The target is ribosome-binding factor A from Candidatus Moranbacteria: MTYSRIDRINELIKETLAEIIQEEAEISPGVFLTVVKVDTSRDLRYARVFVSVFPERKFQKTIDLLRKKIYSIQGTLNKKLHMKPLPRIEFVADKTEVEADKIEKLLKEIK

The starting binder has 85 residues: QNEKEEEKEEEDEEYVEELKKTLFELLKAIKILEKKIKEVKDEKEKEILEDLEDALAYDFWKLLVELLKKYPGAPDDFEIVMALQ

Predicted complex (target, then binder):
């Protein structure tokens, strides 16, 4: 098996959180947020959620917004996943990839 | 019917290409502004540049949302979270 249970959980959380954030976080127009990866602990108690933001100047404010809404986002995640144990999420800034480059790549791939 | 269908496809392709061009230009302008904002020391000038960046980023976001509505199946691992308001 080349694909672990943790890898499947990480991908599931990543996809589900992107949907929840879009619906609930009230990210300001003109701000883009990407869920880059999820790193769930082996005991499944905790998950670090790495996010990237564009424009770069909006990064800290957006992360602070997500952290302020963490209980609501966590609650919705728990309802959607129905898994046990349910990881407690934490948002972490990911500045290793420039979000503008990701958007630029997306634009080139359209069509 | 075949000619009409081809004409619509060409119009959509031209529209998408115009949006992409505009989006690339806005992205470039925003990148330049972010560099400039980091360099400027005068707070009043910095606020003006920040307001301009916000305006351009709003326009960029609006046009990108419009483009993605036309091409929602863009391939890949990117999960872009956008405010669609």
């Amino acid at each position: 098996m080349t694909y672990s249970r943790i890898d499947r959980i990480n991908e599931l959380i990543k996809e589900t959180l992107a949907e929840i954030i879009q619906e609930e976080a009230e990210i300001s127009p003109g701000v883009f947020l990407t869920v880059v990866k999820v790193d769930t602990s082996r005991d499944l108690r905790y998950a670090r959620v790495f996010v990237s933001v564009f424009p770069e100047r909006k990064f800290q404010k957006t992360i602070d917004l997500l952290r302020k809404k963490i209980y609501s986002i966590q609650g919705t995640l728990n309802k959607k996943l129905h898994m046990k144990p349910l990881p407690r999420i934490e948002f972490v800034a990911d500045k290793t990839e420039v979000e503008a480059d990701k958007i630029e790549k997306l634009l080139k791939e359209i069509k | 019917q075949n000619e009409k269908e081809e004409e619509k496809e060409e119009e959509d392709e031209e529209y998408v290409e115009e949006l992409k061009k505009t989006l690339f230009e806005l992205l470039k302008a925003i990148k330049i502004l972010e560099k400039k904002i980091k360099e400027v020391k005068d707070e009043k000038e910095k606020e003006i540049l920040e307001d301009l960046e916000d305006a351009l980023a709003y326009d960029f976001w609006k046009l990108l949302v419009e483009l993605l509505k036309k091409y929602p199946g863009a391939p890949d691992d990117f999960e872009i979270v956008m405010a669609l308001q």

The site centres on the target's strand residues F32 and F54 and its C-terminal helix, which presents I103, L106 and L107 among charged neighbours. The binder's first helix lies along that helix, its second crosses target P29, G30 and F32, and its tail loop pairs with the backbone of target L33.

None of these binders has been made or tested, so every structure and outcome is computed. Each mutant is built on the incumbent, the best design so far, and compared with it.

Problem: Does the L64→M, A74→P mutant outperform the incumbent at binding?

Solution: Yes, it is predicted to, and it becomes the incumbent. In the second helix, L64 touches target F32, while the longer, flexible methionine also reaches target L106 and L107. Loop residue P74 has no lasting contact, but its neighbour P75 now meets target L106. Wider hydrophobic coverage or a stiffer loop could be responsible, and the two mutations cannot be separated.

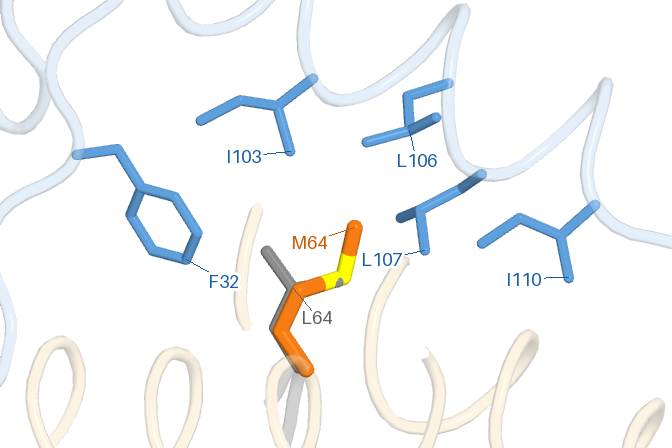
L64→M near target F32, L106 and L107, with the old side chain gray, the new one orange and target residues blue. In every panel, a dashed line is a polar contact in that particular model; only those that persist from model to model count as bonds in the text.

Problem: Would the Y58→M, E79→L, Q85→F mutant outcompete the incumbent for the target?

Solution: Plausibly not; they look evenly matched in the prediction. M58 rests against target P29 as the tyrosine does. In the tail, L79 removes a like-charge pairing with target E15 and adds contact with target A18, while terminal F85 finds no stable partner. The added hydrophobicity brings no net gain, and the incumbent stays.

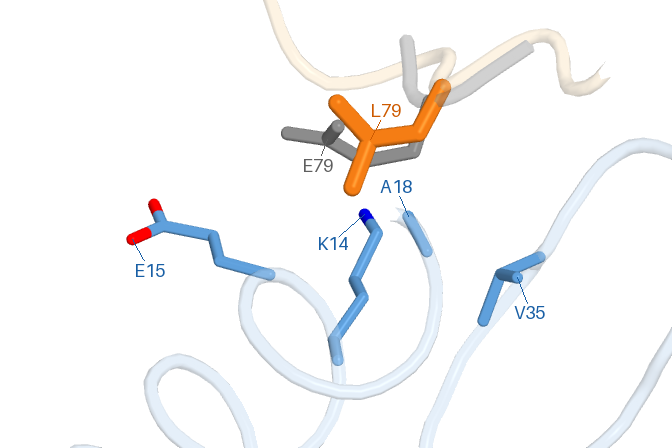
E79→L beside target K14, E15, A18 and V35.

Problem: Can I order F78→Y without worrying about losing binding?

Solution: Yes, predicted binding holds steady, though the mutation is not kept. Loop residue F78 lies against target K102 and L106, whereas tyrosine, with its added hydroxyl, settles on neither. These contacts seem dispensable at this stage.

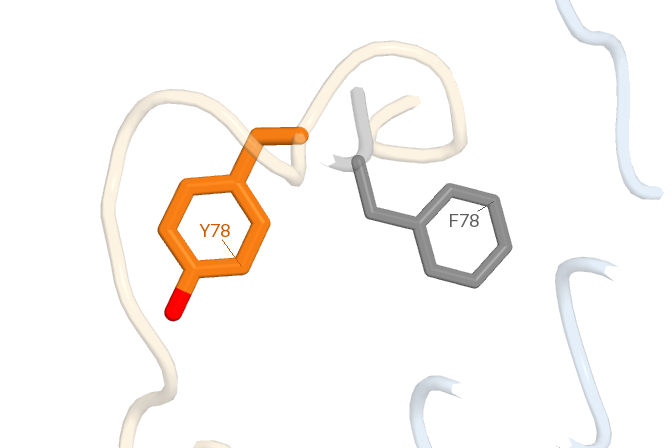
F78→Y, with the old binder overlaid on the new pose and no target residue near enough to draw.

Problem: What is the predicted effect of E79→L alone on binding?

Solution: Neutral. The glutamate touches target K14, sits near the like-charged target E15 and forms a backbone hydrogen bond with target V35. Leucine only grazes this region. Losing a repulsion may offset losing those contacts, and E79 remains.

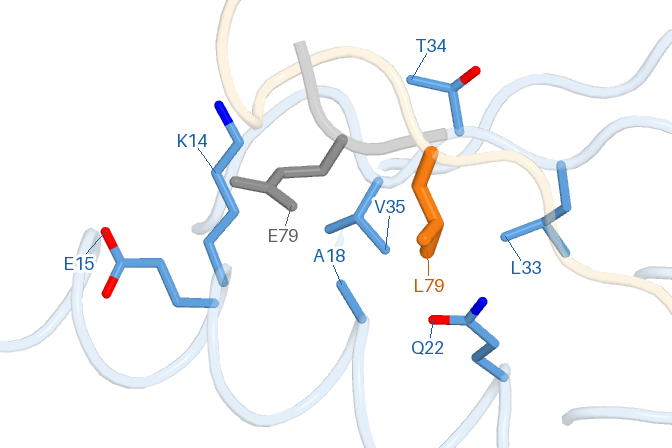
E79→L among target K14, E15, A18, Q22 and L33 to V35.

Problem: Does the F60→L mutant outperform the incumbent at binding?

Solution: Yes, by a large predicted margin, and it takes over as incumbent. In the second helix, F60 touches target F32, I103 and L107, and leucine keeps only F32. Yet the first helix gains: binder L27 reaches target I103, and binder K31 meets target F54 and forms a salt bridge with target E104. The smaller side chain may let that helix seat more closely. A residue with many contacts can still be too bulky.

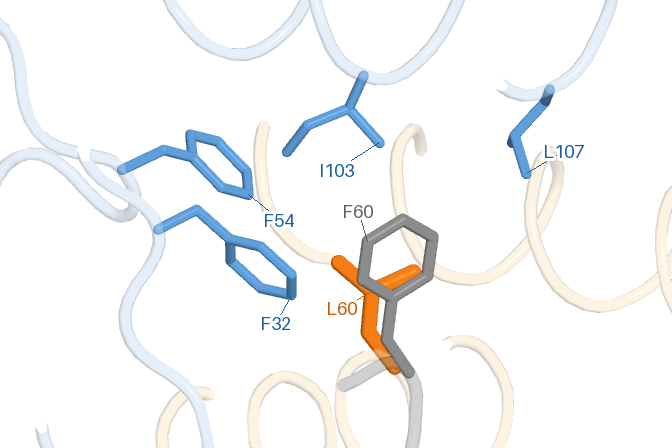
F60→L amid target F32, F54, I103 and L107.

Problem: Would the E34→G, E79→G, V81→T mutant outcompete the incumbent?

Solution: No, it is predicted to lose. G34, in the first helix, gives up hydrogen bonds to the backbone of target E56 and R57. G79 loses the salt bridge that E79 now makes with target K102. Polar T81 keeps the backbone pairing with target L33 but loses valine's hydrophobic contact with target A18 and I21. Any of these could contribute.

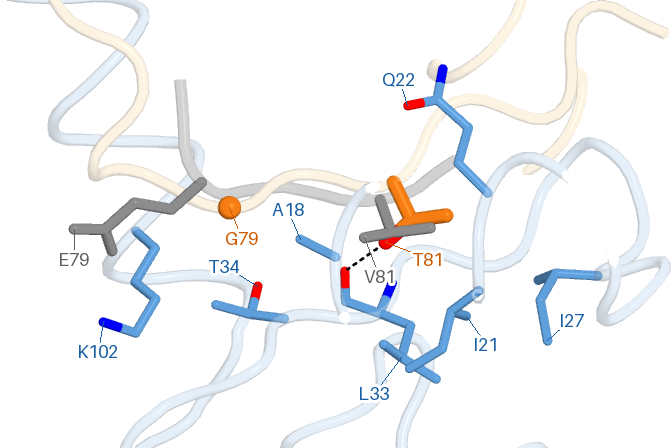
V81→T and E79→G near target A18, I21, Q22, L33 and K102.

Problem: Can I order E79→G by itself without risking binding?

Solution: No, predicted binding drops. Glycine trades the salt bridge to target K102 for a backbone hydrogen bond with target V35, and neighbouring binder I80 leaves target F32. Since leucine is tolerated here in an earlier background, a floppier tail may matter more than the missing charge.

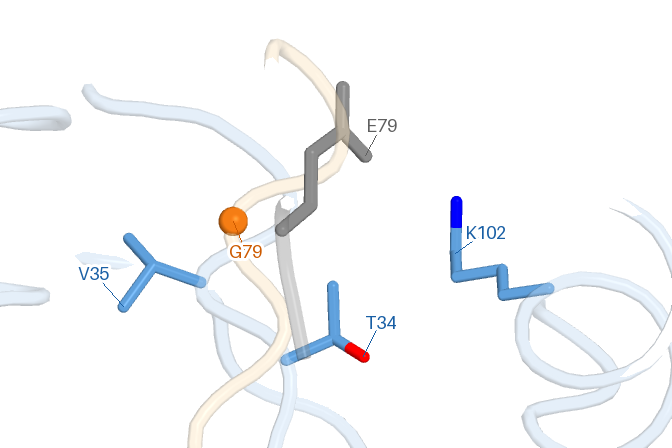
E79→G beside target T34, V35 and K102.

Problem: What is the expected effect of F24→M with K31→N on binding?

Solution: Negative. Both sit in the first helix. Methionine keeps the ring's contacts with target E104 and L107 but misses target K108. Short, neutral N31 loses the salt bridge to target E104 and only brushes target F54. Both losses are plausible causes, and neither is tested alone.

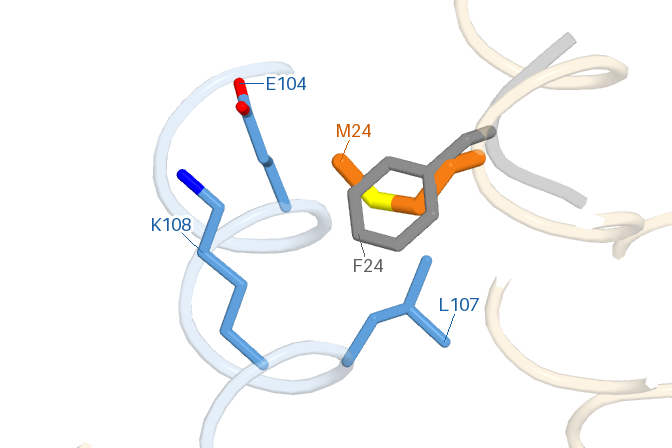
F24→M against target E104, L107 and K108.

Problem: Does the E34→R, E79→D, L84→M mutant outperform the incumbent?

Solution: Yes, its predicted binding is better, and all three mutations carry forward. E34 bonds to the target's backbone but sits near the like-charged target E56. Arginine instead lies against target F54 and forms a salt bridge with target E97, while binder K38 and K31 gain bridges to target E97 and D101. D79 preserves the bridge to target K102, and M84 loosens contact with target Q22. Better charge matching is an attractive explanation, though R34 is not isolated.

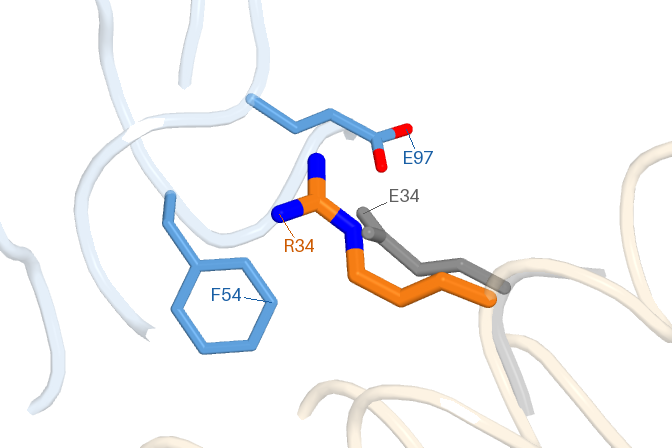
E34→R with target F54 and E97, the old binder overlaid on the new pose.

Problem: Would the D79→N, I80→L mutant outcompete the incumbent?

Solution: No, the prediction has it losing. N79 leaves target K102 for target K14, A18 and V35. Next along the tail, I80 nestles among target F32, E99, K102 and I103, whereas leucine retains only F32 and I103. Either the lost charge or the altered branching could be at fault.

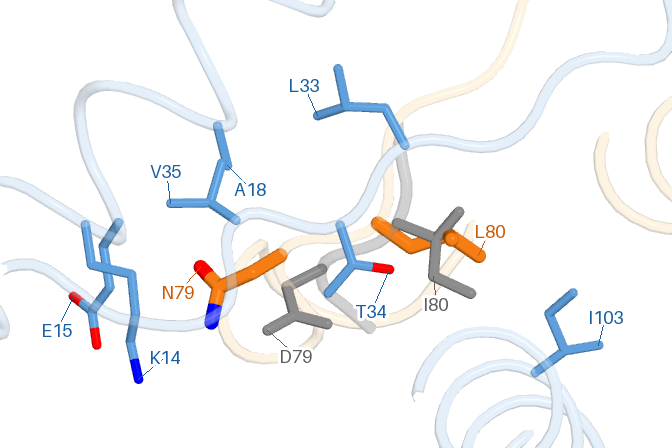
I80→L and D79→N near target K14, A18, V35 and I103.

Problem: Can I order L27→I without worrying about losing binding?

Solution: No, predicted binding falls sharply. From the first helix, L27 touches target A100, I103 and E104. Isoleucine misses A100, and binder K20 loses its packing against target L107. Branching next to the backbone suits helices less well and may spoil a snug fit, although the contact changes look modest for so large a drop.

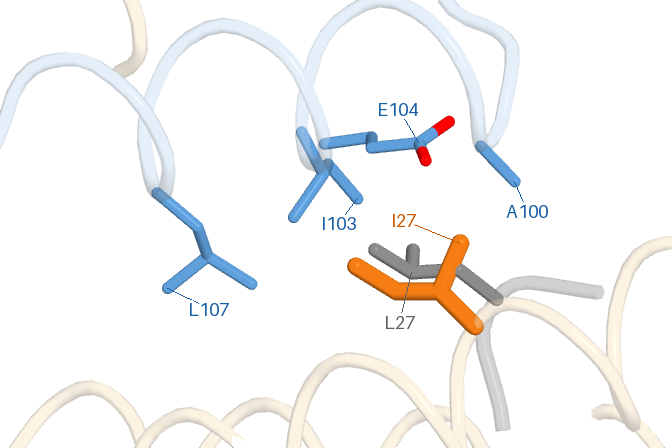
L27→I facing target A100, I103, E104 and L107.

Problem: What is the predicted effect of L27→I, Y71→D and D79→N together on binding?

Solution: Negative, and strongly so. I27 again misses target A100, and binder K20 loses its hold on target L107. Loop residue D71 retains tyrosine's contacts with target I110 and K111, while N79 drops the bridge to target K102. L27→I alone suffices for a fall this large, so little can be concluded about the others.

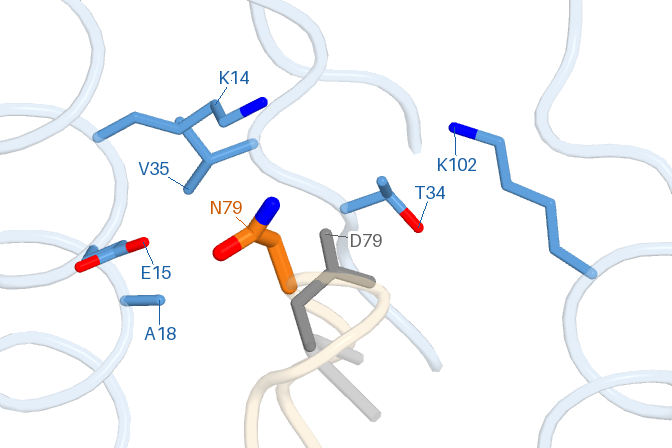
D79→N near target K14, V35 and K102.

Problem: Does the E50→A, Y58→E, M64→V mutant outperform the incumbent?

Solution: No, it is predicted to underperform badly. In the incumbent, these second-helix residues touch target R57, P29 and I103, respectively. The mutant cannot be placed reliably, so its contacts offer no explanation. Shortening two side chains and putting a charge beside the target's proline may remove too much support.

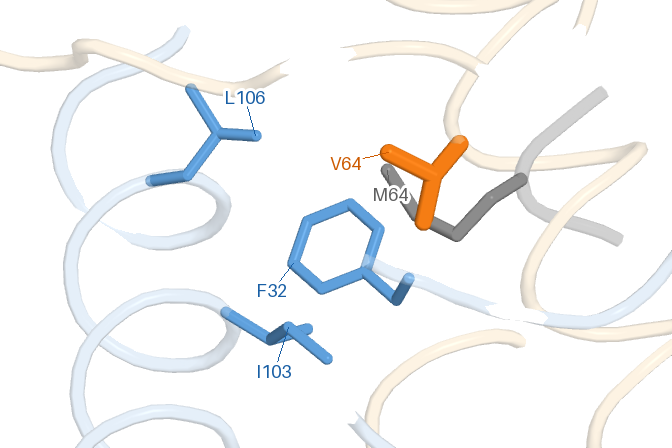
M64→V near target F32, I103 and L106.

Problem: Would D79→N alone outcompete the incumbent?

Solution: Plausibly not; the two are modelled as evenly matched, and D79 stays. Asparagine replaces the salt bridge with hydrogen bonds to target K102 and the backbone of target V35. The charge appears optional, which points to I80→L as the likelier cause of that earlier pair's loss.

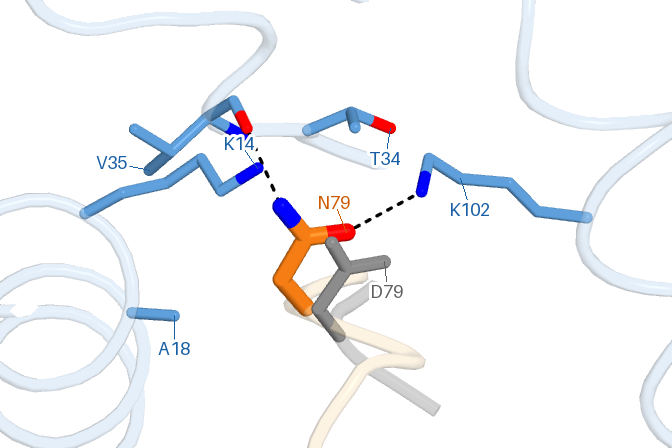
D79→N beside target T34, V35 and K102.

Problem: Can I order K20→D, F24→L and M82→R together without risking binding?

Solution: No, a large drop is predicted. K20 hydrogen-bonds to the backbone of target L107 and I110, F24 covers target E104, L107 and K108, and M82 lies against target F32. Aspartate cannot donate lysine's bonds, leucine offers less surface, and arginine brings charge to a hydrophobic patch. These remain guesses, since the mutant's binding mode is uncertain.

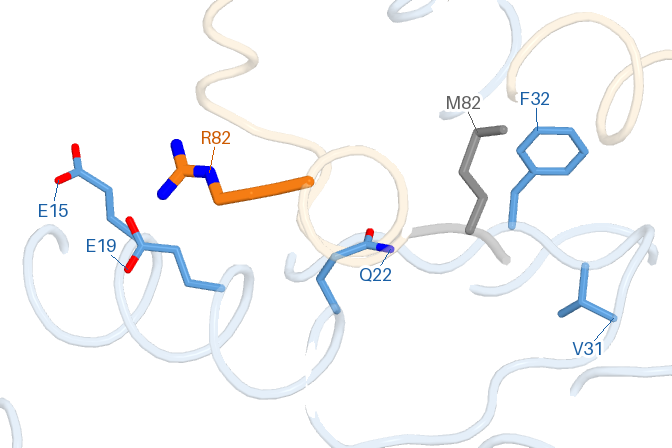
M82→R near target Q22, V31 and F32, with the mutant overlaid on the earlier design's pose.

Problem: How is L68→F with D79→N expected to affect binding?

Solution: Neutral. In the second helix, the larger F68 makes proper contact with target L106, which leucine only skims. N79 loses the bridge to target K102 and sits loosely. As D79→N is neutral alone, the ring seems to add little, and neither is kept.

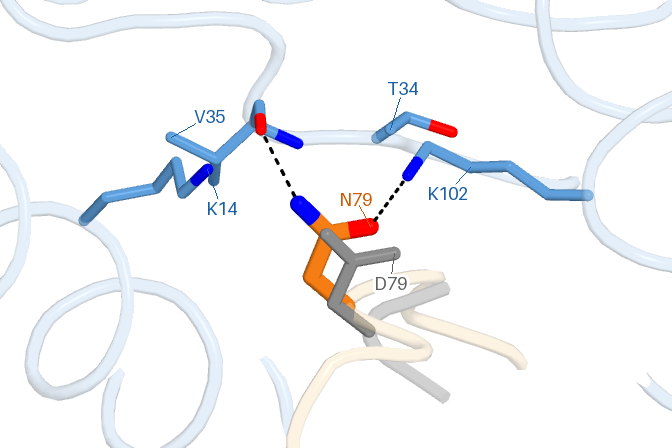
D79→N near target K14, T34, V35 and K102.

Problem: Does the R34→E, A57→G, I80→L mutant outperform the incumbent?

Solution: No, its predicted binding is far worse. E34 returns to the like-charged target E56, and the bridges to target E97 and D101 vanish. In the second helix, G57 lacks the methyl group that touches target F54 and P55. L80 keeps only target F32. The results fit earlier hints about positions 34 and 80, but the blame cannot be divided.

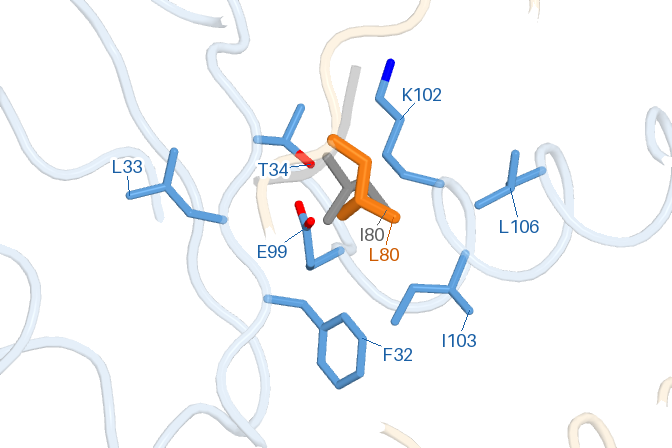
I80→L near target F32, E99, K102 and I103.

Problem: Would the W61→G, M82→F mutant outcompete the incumbent?

Solution: No, it is predicted to lose heavily. W61 spreads over target P29, G30 and F32, while glycine scarcely reaches F32 and may destabilize the second helix. F82 keeps methionine's contacts with target Q22 and F32. The missing tryptophan is therefore the likelier cause, though it is not tested alone.

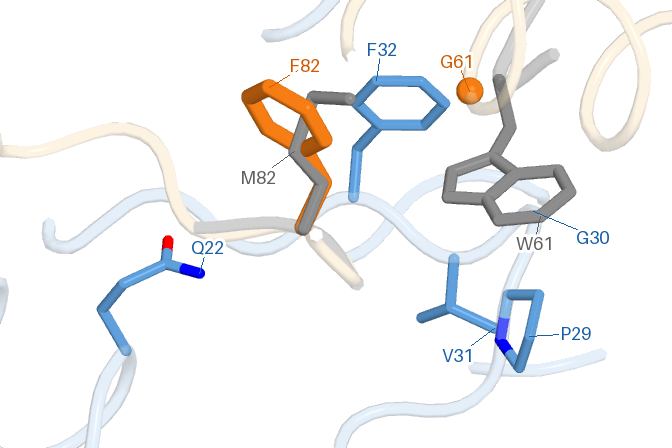
M82→F and W61→G around target Q22, P29, G30 and F32.

Problem: Can I order E50→A, D54→T and A83→M together without worrying about binding?

Solution: No, predicted binding drops steeply. Binder E50 and D54 both engage target R57, the latter through a salt bridge, and the small A83 touches target P29. Removing the acids may weaken that edge, and methionine may crowd the target's loop, but there is no dependable model of this complex to show either.

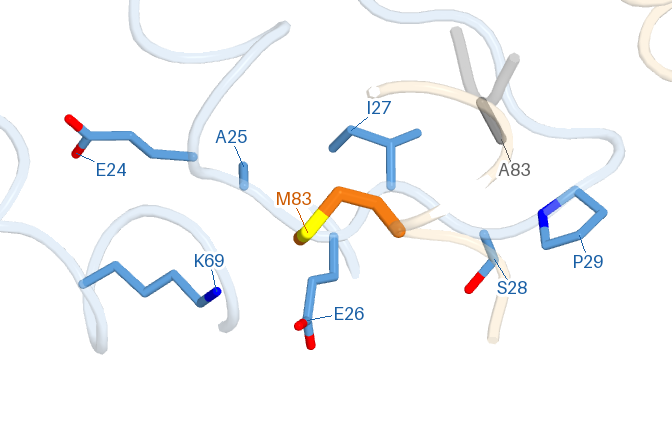
A83→M beside target I27, S28 and P29, with the mutant overlaid on the earlier design's pose.

The best design overall carries E34→R, F60→L, L64→M, A74→P, E79→D and L84→M. It is predicted to bind far better than the start, with a confidently modelled interface: QNEKEEEKEEEDEEYVEELKKTLFELLKAIKILRKKIKEVKDEKEKEILEDLEDALAYDLWKLMVELLKKYPGPPDDFDIVMAMQ

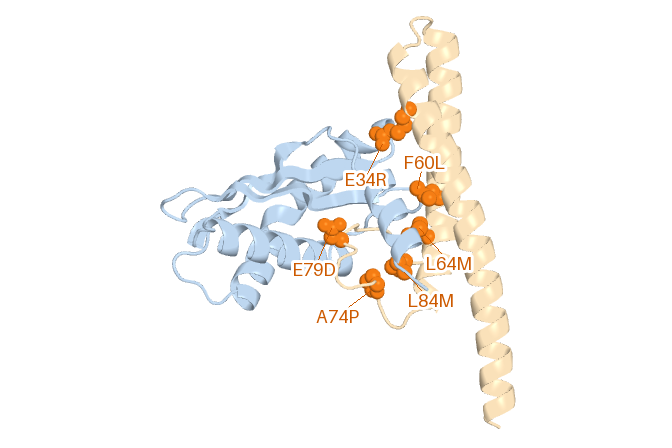
The whole final complex, with the target pale blue, the binder pale orange and side chains that differ from the start as orange spheres.

The predictions favor well-fitted hydrophobic side chains over target F32, F54, I103 and L107. The clearest evidence is for leucine rather than phenylalanine at binder position 60, and leucine rather than isoleucine at 27. Combined mutations also support keeping binder F24, A57, W61, M64 and I80, with V81 pairing against the target's strand.

Around that core, the predictions favor positive binder residues at 31, 34 and 38 facing target E97, D101 and E104. Less directly, they support binder K20 at the end of the target's helix and acids at binder 50 and 54 near target R57. Binder position 79 accepts several side chains and need not be charged. Avoid glycine there, avoid stripping the side chains that cover the target's hydrophobic patch, and do not assume that extra bulk or a similar-looking substitute will improve the fit.